Side-chain swaps in a minibinder against a Sphingomonadales FkbM methyltransferase domain

The starting design was a helical minibinder of 69 residues that had no well-defined position on its target, a methyltransferase FkbM domain-containing protein from Sphingomonadales. All structures and effects on binding described here were computed, and none was measured.

Target sequence: MVAAEYYDIWRLLSYPRSDNEADIRGLCRSHYLGDHDALCRVLGRYKMFVDTRDIGIASHLMMDGFWEMWVTEAMLRSVRRGSVVLDVGANLGYFTLLLADLTGPEGRVLSFEPNPRLAGLLDKSLQVNGFAGFTDLHRLALGAGESELRLEVQDSSPGGGRILLPGAGRSGNTTSETVVPVRRLDTIEHALAAEFIKIDVEGFEQQVWHGMTGILKQKRPLTIFMEFTVQRYDDPRGFLDEVLAYGFSLEIVHPIDGIRPIGREDIFAMPHNIDHMLVFRR

Starting binder: MKKSDEEIDRIILRLFDDPRERLAAFIIFHQIYGGKSFDELEEELKKFFEKMPLFRRVFEKFRDYVESR

Folding the sequences together gives this model.
């Protein structure tokens, strides 16, 4: 009998989502450690450090132990064990930990998070799960060239933030800025061997895309999960056409059906504020 | 509402036995908004409460207890 204290991740693909969510929630335990740190049990498997001031991702992890289950399930179907896998915009690191578990110690995870608070928490999570030996955590933003950018953070939730484009104003008086390094993804050690890349940088996706042309020009199989929110881009149609010009198929992670083909025009016919998880494969 | 951290903790422990509910109450009343009125807190957290019913339930129970005193 396998101990009931350790969730078999592969059940996500074989049992109803609601049953899996109930099992994971039943294994979720969260402990406040002081100084806004909490340690929670995620997916019934990982020990994960979160910031208690985060009322988005962290609140779901502390209470339920899971996040975006439709994306989680899609990643289980998409990541080859032993591969080089990338998490661009790791945030608290939920998907970084999942990628580390899926690719295993014979693979490699490249994780990118410029926010010092978030990267610090993720580093602790990597250590406590034994993933640090095959995960490269890069405390930088990715973009079209080598530079520095301003990162806007909420004073009430320093782990929440976004990269400010040149000339952009702050969102309000309750935010602050920090300067973070920017690099091209295709100059990062091991990045040219990528087989899977998840990109979720809340509007900076096109700049990340422009910094990875060395990867894109290779004739290697590649799967990219990229958050695409129409209203966040100056020319969303042009951006999507730019992506598809590299020979990728176009799919979407549907909340119920999983990864499905989707037409370009179907994306633009939907409300422009929806955060789509698009899947590009070649 | 102006309550000391100790008063808030006492109320949380009185009202909630479930560790998950205790953590949710701690997050609302210690980490996010100290010193604000319940109306101010509810308005600021409106969309969050829609997404996380546990937090709304915890907020309402705490508020109702305090306002009944």
């Amino acid at each position: 009998m396998v101990a009931a204290e350790y969730y078999d991740i592969w059940r996500l693909l074989s049992y109803p989502r609601s049953d899996n969510e109930a099992d994971i929630r039943g294994l979720c335990r969260s402990h406040y450690l002081g100084d806004h740190d909490a340690l929670c049990r995620v997916l019934g498997r990982y020990k994960m450090f979160v910031d208690t001031r985060d009322i988005g991702i962290a609140s779901h992890l502390m209470m339920d132990g899971f996040w975006e289950m439709w994306v989680t399930e899609a990643m289980l179907r998409s990541v080859r064990r032993g591969s080089v896998v990338l998490d661009v915009g790791a945030n608290l690191g939920y998907f970084t930990l999942l990628l580390a578990d899926l690719t295993g110690p014979e693979g490699r995870v490249l994780s990118f998070e410029p926010n010092p608070r978030l990267a610090g928490l993720l580093d602790k999570s990597l250590q406590v799960n034994g993933f640090a030996g095959f995960t490269d955590l890069h405390r930088l933003a990715l973009g079209a060239g080598e530079s520095e950018l301003r990162l806007e953070v909420q004073d009430s939730s320093p782990g929440g933030g976004r990269i400010l484009l040149p000339g952009a104003g702050r969102s309000g008086n309750t935010t602050s800025e920090t300067v973070v390094p920017v690099r091209r993804l295709d100059t990062i050690e091991h990045a040219l061997a990528a087989e899977f890349i998840k990109i979720d940088v809340e509007g900076f996706e096109q700049q990340v895309w422009h910094g990875m042309t060395g990867i894109l020009k290779q004739k290697r199989p590649l799967t990219i999960f990229m958050e695409f929110t129409v209203q966040r881009y100056d020319d969303p149609r042009g951006f999507l056409d730019e992506v598809l010009a590299y020979g990728f198929s176009l799919e979407i992670v549907h909340p119920i059906d999983g990864i499905r083909p989707i037409g370009r025009e179907d994306i633009f016919a939907m409300p422009h504020n929806i955060d789509h998880m698009l899947v590009f494969r070649r | 509402m102006k309550k000391s951290d100790e008063e808030i903790d006492r109320i949380i422990l009185r009202l909630f036995d479930d560790p998950r509910e205790r953590l949710a109450a701690f997050i609302i009343f210690h980490q996010i908004y100290g010193g604000k009125s319940f109306d101010e807190l509810e308005e600021e957290l409106k969309k969050f409460f829609e997404k996380m019913p546990l937090f709304r339930r915890v907020f309402e129970k705490f508020r109702d207890y305090v306002e009944s005193r």

Each variant was built on and compared with the parent sequence, meaning the best design up to that point. Swaps are always in the binder.

Tyrosine in place of Phe55, in the binder's fourth helix, was predicted to hurt. Neither version settled on the target, so there were no contacts to explain the difference, and the swap was dropped.

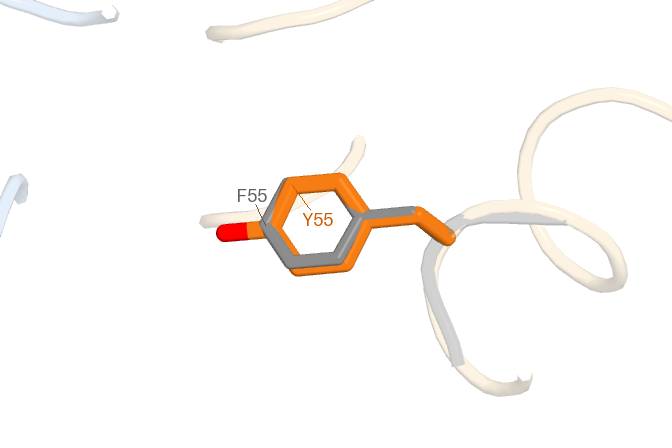
Tyrosine in place of Phe55, with the old binder laid onto the new pose, the old side chain gray and the new one orange; target residues, blue in the close-ups, are too distant to appear here. Dashes in these pictures mark polar contacts in a single prediction; the text goes by what most predictions agree on, which may be fewer bonds.

Alanine in place of Ile27, in the second helix, was predicted to stabilize the complex greatly. The binder now took up a definite position, with Ala27 lying against the target's Ile55 and forming a backbone-to-backbone hydrogen bond with its Thr52. Two main chains must come close to make such a bond, and the branched isoleucine had probably held them apart. This variant became the parent sequence.

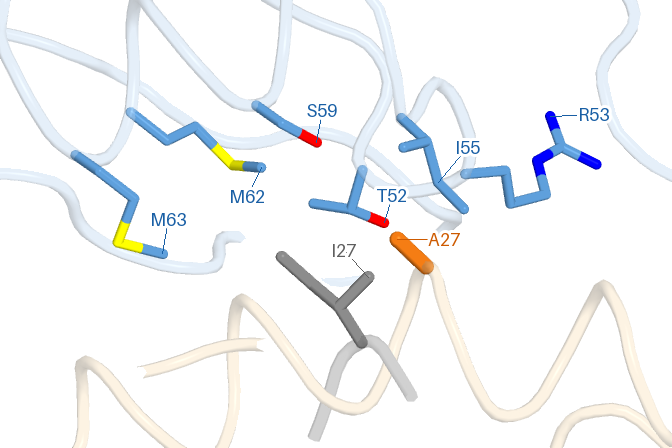
Alanine in place of Ile27, near the target's Thr52, Arg53 and Ile55.

Tyrosine in place of Phe55, tried again on the new parent, was predicted to be advantageous. Both rings lay against the target's Ser59 and Met63, so the local contacts did not explain the gain. Elsewhere, the binder's Phe26 reached target Thr52 and Ala27 reached target Arg53, while Gln31 left target Ile55 and Phe48 left target His60. Tyr55 was kept. Its reversal suggests that a swap judged before a binder has a pose may say little about its value afterwards.

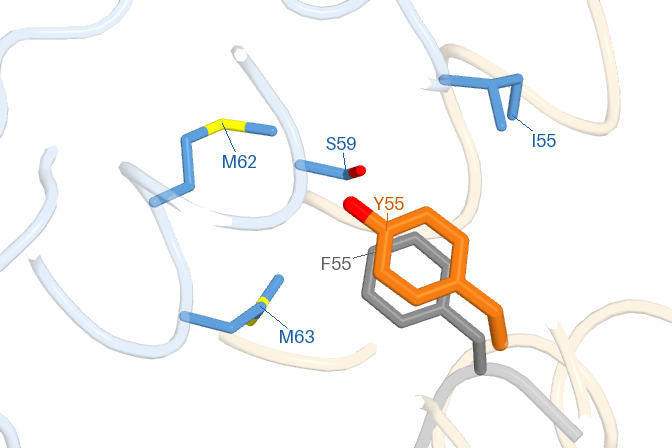
Tyrosine in place of Phe55, beside the target's Ser59 and Met63.

Leucines in place of Phe29 and Met52 were together expected to help. Position 29, in the second helix, had no lasting contact with the target in either form. Leu52, in the loop before the fourth helix, touched the same target residues as methionine had: Ser59, His60 and Met63. Around it, the binder's Tyr55 gained a hydrogen bond to Ser59, Lys51 met His60, and Gln31 returned to target Ile55. The less flexible leucine may have steadied this patch, though neither swap was tested alone. Both were carried forward.

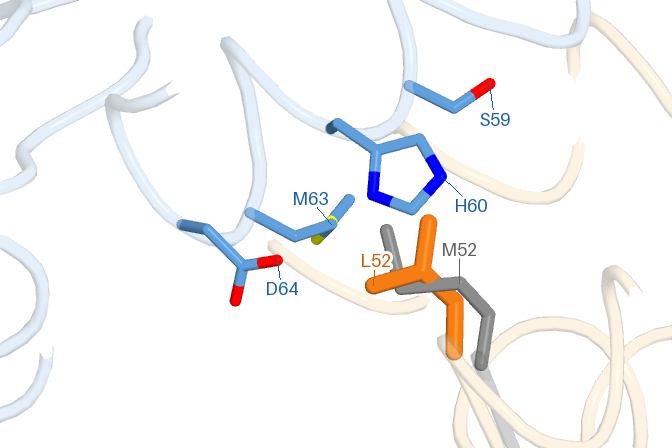
Leucine in place of Met52, with the target's Ser59, His60, Met63 and Asp64.

Glutamates in place of Asp9 and Lys51 were predicted to boost binding. In the first helix, Glu9 just grazed the target's Tyr32, where aspartate had made no regular contact. In the third, Glu51 rested against the target's His60 as lysine had, and added a hydrogen bond to it. A carboxylate is a natural partner for a histidine ring, but the gain could not be assigned to one swap. Both joined the parent sequence.

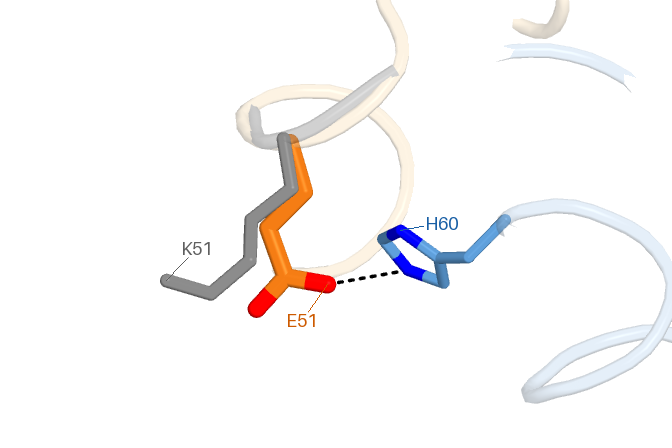
Glutamate in place of Lys51, next to the target's His60.

Phenylalanine in place of Lys2, combined with isoleucine in place of Phe48, was predicted to be very damaging. Position 2, near the chain's start, stayed clear of the target. In the third helix, Phe48 had covered the target's Ile55 and Ser59, whereas isoleucine touched Ser59 and His60. A few contacts appeared elsewhere, but Ala27 lost its backbone bond, Phe26 left target Thr52, and Asp5 left target His36. Losing the ring at 48 plausibly shifted the binder, although the swaps were not separated. Neither was kept.

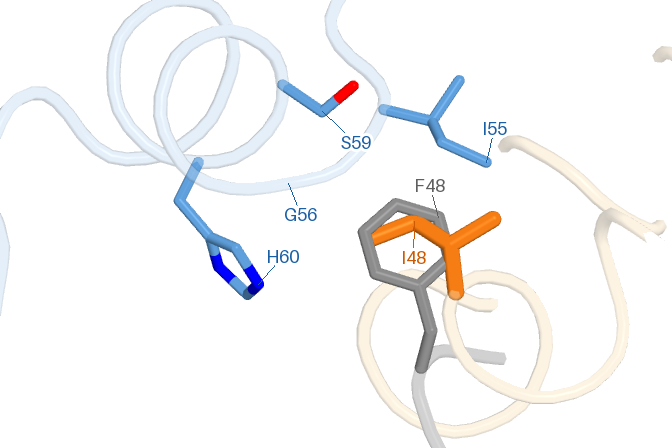
Isoleucine in place of Phe48, by the target's Ile55, Gly56, Ser59 and His60.

Leucine in place of Ala27, with histidine in place of Leu52, was predicted to destabilize the complex severely. The binder no longer had a reliable pose. Leucine restored bulk where the backbone had approached the target's Thr52, and histidine put a polar ring where leucine had met the target's Met63. Either could have been responsible, and the parent sequence stood.

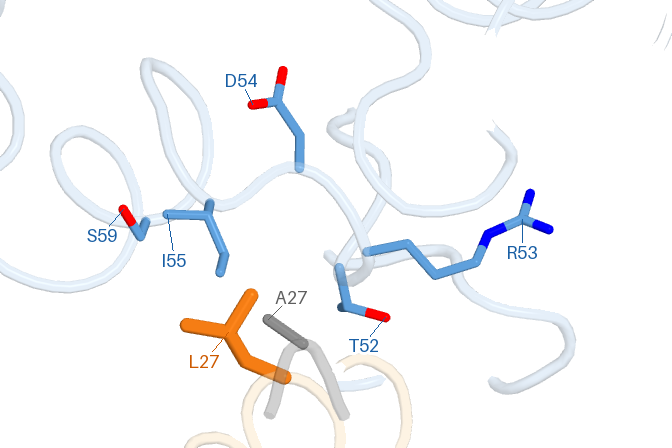
Leucine in place of Ala27, with the target's Thr52, Arg53, Asp54 and Ile55.

Glutamine in place of Glu51 was predicted to be tolerated, with essentially no change. It still leaned on the target's His60 but made no hydrogen bond. Neither that bond nor the negative charge therefore seemed essential, which cautions against crediting them for the earlier gain. Glu51 stayed.

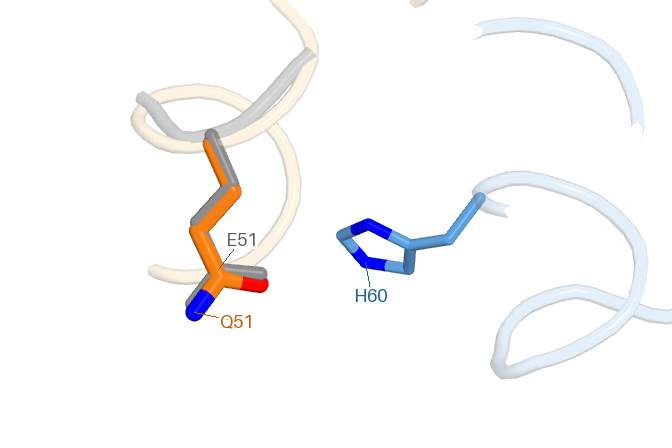
Glutamine in place of Glu51, beside the target's His60.

Threonine in place of Leu23, in the second helix, was expected to hurt badly. Leucine had bridged the target's Ser30 and Tyr32, both in strands, and its helical Met62. Threonine reached only Met62, and the binder's Leu54 also lost target Met63. The shorter, more polar side chain probably left this site underfilled, and it was discarded.

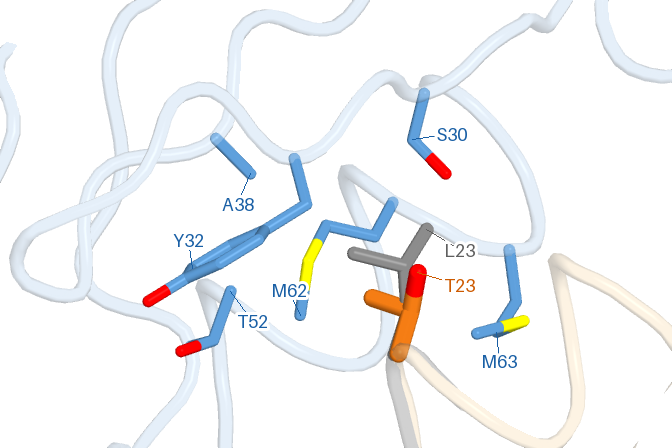
Threonine in place of Leu23, among the target's Ser30, Tyr32 and Met62.

Leucine in place of Phe26 and aspartate in place of Gln31, both in the second helix, were predicted to diminish binding sharply. Leu26 retained the ring's target partners, Tyr32 and Thr52. Asp31 only skimmed the target's Ile55 and Ser156, whereas glutamine had lain against Ile55, and the backbone bond of Ala27 disappeared. A short, charged side chain is a poor cover for isoleucine, but the smaller residue at 26 may also have contributed. The pair was set aside.

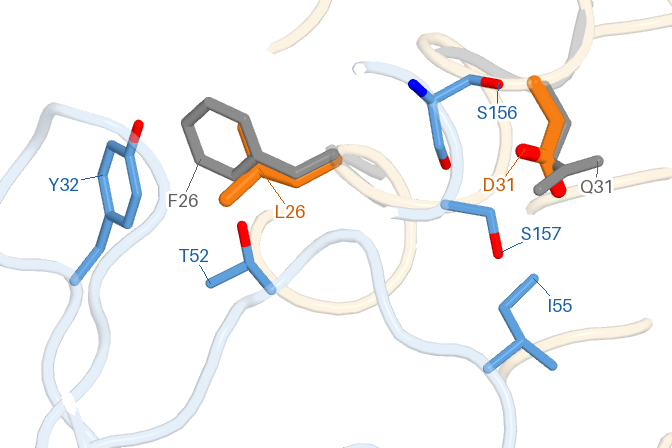
Aspartate in place of Gln31 and leucine in place of Phe26, with the target's Tyr32, Thr52, Ile55 and Ser156.

Aspartate in place of Ala27, with glutamine in place of Leu52, was predicted to be severely damaging. Again the binder could not be placed with any certainty. Aspartate would bring a charge into the tight space by the target's Ile55, and glutamine would make the contact with its Met63 more polar. The two effects could not be told apart, and neither swap was adopted.

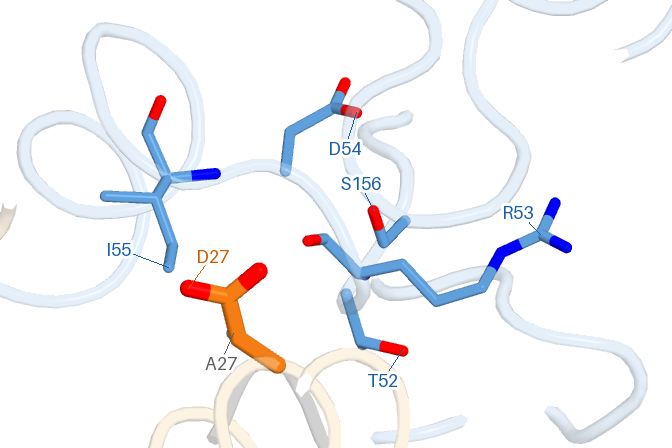
Aspartate in place of Ala27, laid onto the earlier design's pose near the target's Thr52, Arg53, Asp54 and Ile55.

Arginine in place of Lys2 was predicted to be neutral. It brushed the target's Asp155, which lysine had not held on to, but so marginal a contact at a chain end apparently added little. Lys2 remained.

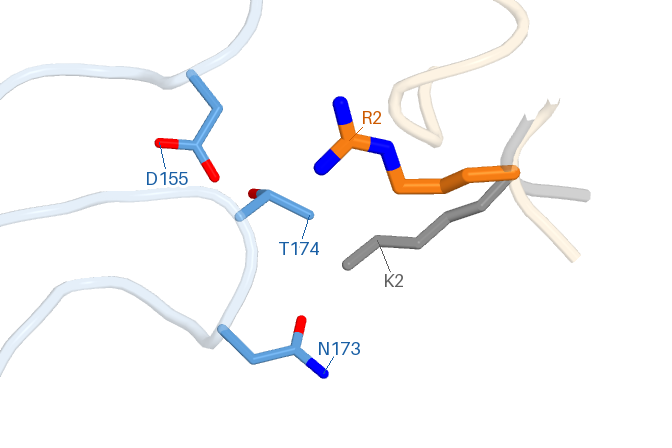
Arginine in place of Lys2, near the target's Asp155, Asn173 and Thr174.

Histidine in place of Leu23 was predicted to destabilize the complex strongly. It hydrogen-bonded to the target's Ser30 and touched its His31 and Met62, but gave up Tyr32. The binder's Arg20 gained a bond to the backbone of target Met63, while Gln31 lost target Ile55. The new bonds seemingly could not replace leucine's nonpolar fit, so Leu23 was retained.

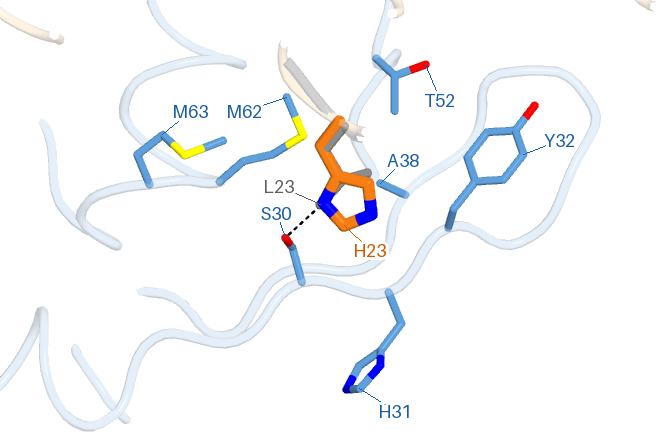
Histidine in place of Leu23, with the target's Ser30, His31, Tyr32 and Met62.

Leucine in place of Ala24, in the second helix, was expected to hurt substantially. Alanine had hardly reached the target's Met63, while leucine pressed against both Met63 and Ser59. Although Leu23 and Phe48 each found a new partner, the binder's Leu54 and Tyr55 both lost Met63, and Phe48 lost target Ile55. The added bulk appeared to displace neighbors that already served this surface, and the swap was rejected.

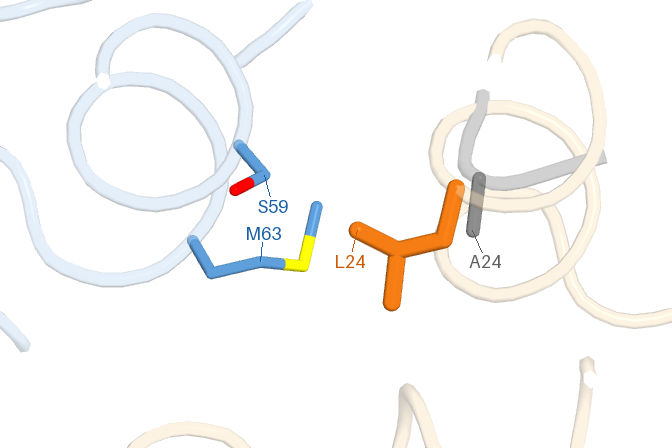
Leucine in place of Ala24, beside the target's Ser59 and Met63.

Methionine in place of Tyr55 was predicted to diminish binding greatly. Tyrosine had lain across the target's Ser59 and Met63 and hydrogen-bonded to the serine. Methionine held neither, and the binder's Leu54 slipped off Met63 as well. Since phenylalanine had also reached both residues, a rigid ring probably mattered here, with the hydroxyl as a refinement. Tyr55 stayed.

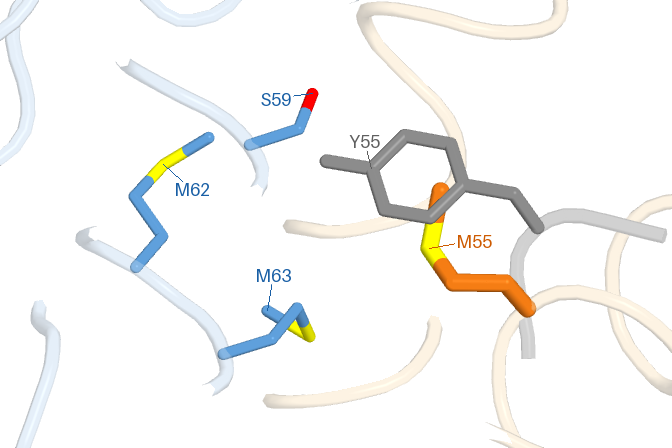
Methionine in place of Tyr55, with the target's Ser59, Met62 and Met63.

Tyrosine in place of Arg20, together with phenylalanine in place of Leu23, was predicted to be damaging. Tyr20, in the second helix, kept arginine's contact with the target's Met63 and added Ser30, including a bond to its backbone. Phe23 kept all of leucine's target partners and added His31, Ala38 and Thr52. These wider contacts did not account for the loss, though two large rings may have crowded the site. The parent sequence was unchanged.

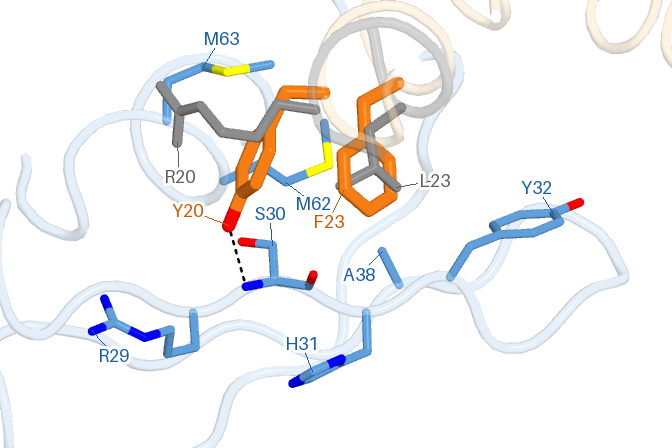
Phenylalanine in place of Leu23 and tyrosine in place of Arg20, with the target's Ser30, His31, Tyr32, Ala38, Met62 and Met63.

Tyrosine in place of Leu23 was predicted to be highly damaging. It kept leucine's contacts, added the target's Thr52, and hydrogen-bonded to the target backbone at Ser30, His31 and Tyr32. The binder's Arg20 also bonded to the backbone of target Met63. The contacts alone gave no reason for the drop, but the results at position 23 together suggested a site suited to a medium-sized, nonpolar side chain. The swap was not kept.

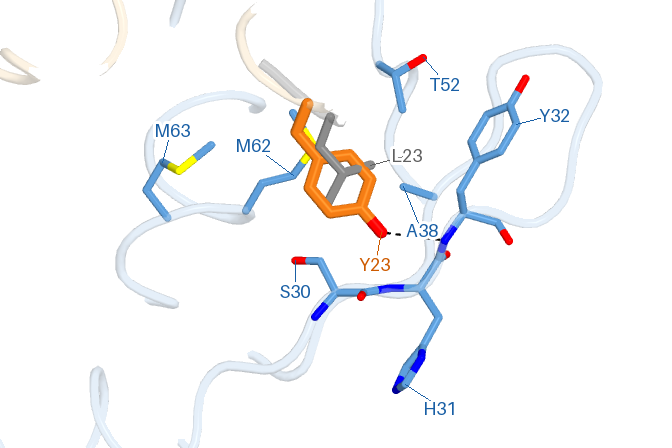
Tyrosine in place of Leu23, among the target's Ser30, His31, Tyr32, Thr52 and Met62.

The best design overall carried Glu9, Ala27, Leu29, Glu51, Leu52 and Tyr55. It had a well-defined modelled interface and was predicted to bind far better than the starting design.

Final binder: MKKSDEEIERIILRLFDDPRERLAAFAILHQIYGGKSFDELEEELKKFFEELPLYRRVFEKFRDYVESR

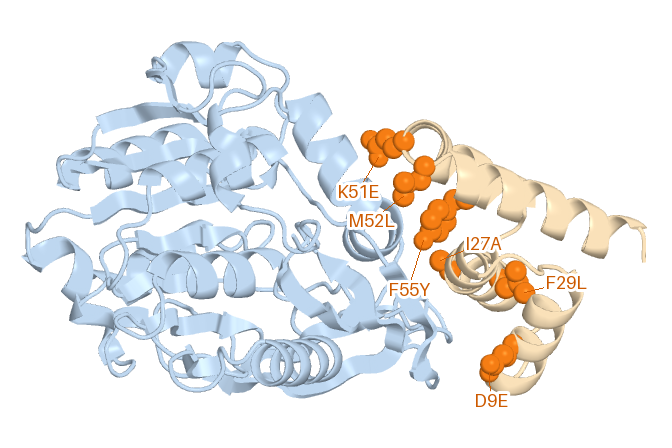
The final complex, with the target pale blue, the binder pale orange and the side chains that differ from the start as orange spheres.

The predictions favored a close, largely nonpolar fit over two neighboring parts of the target. At its Thr52 to Ile55 loop, they favored a small residue at binder position 27, allowing the backbones to bond, with Phe26, His30, Gln31, Leu45 and Phe48 gathered around. At its helix from Ser59 to Met63, they favored leucine at 52 and tyrosine at 55, supported by Arg20 and Leu54, with a small alanine at 24 leaving them room. Leu23 was the preferred link between the target's Met62 and its Ser30 and Tyr32. The edges seemed more forgiving: glutamate or glutamine served opposite target His60, and lysine or arginine at position 2.

The predictions disfavored bulk at binder positions 24 and 27, polar or aromatic replacements for Leu23, and loss of the ring at 55. On the weaker evidence of paired swaps, they also disfavored charge at 27 or 31, polar residues at 52, and removing the rings at 26 and 48. Extra contacts and hydrogen bonds were not, by themselves, a sign of better predicted binding.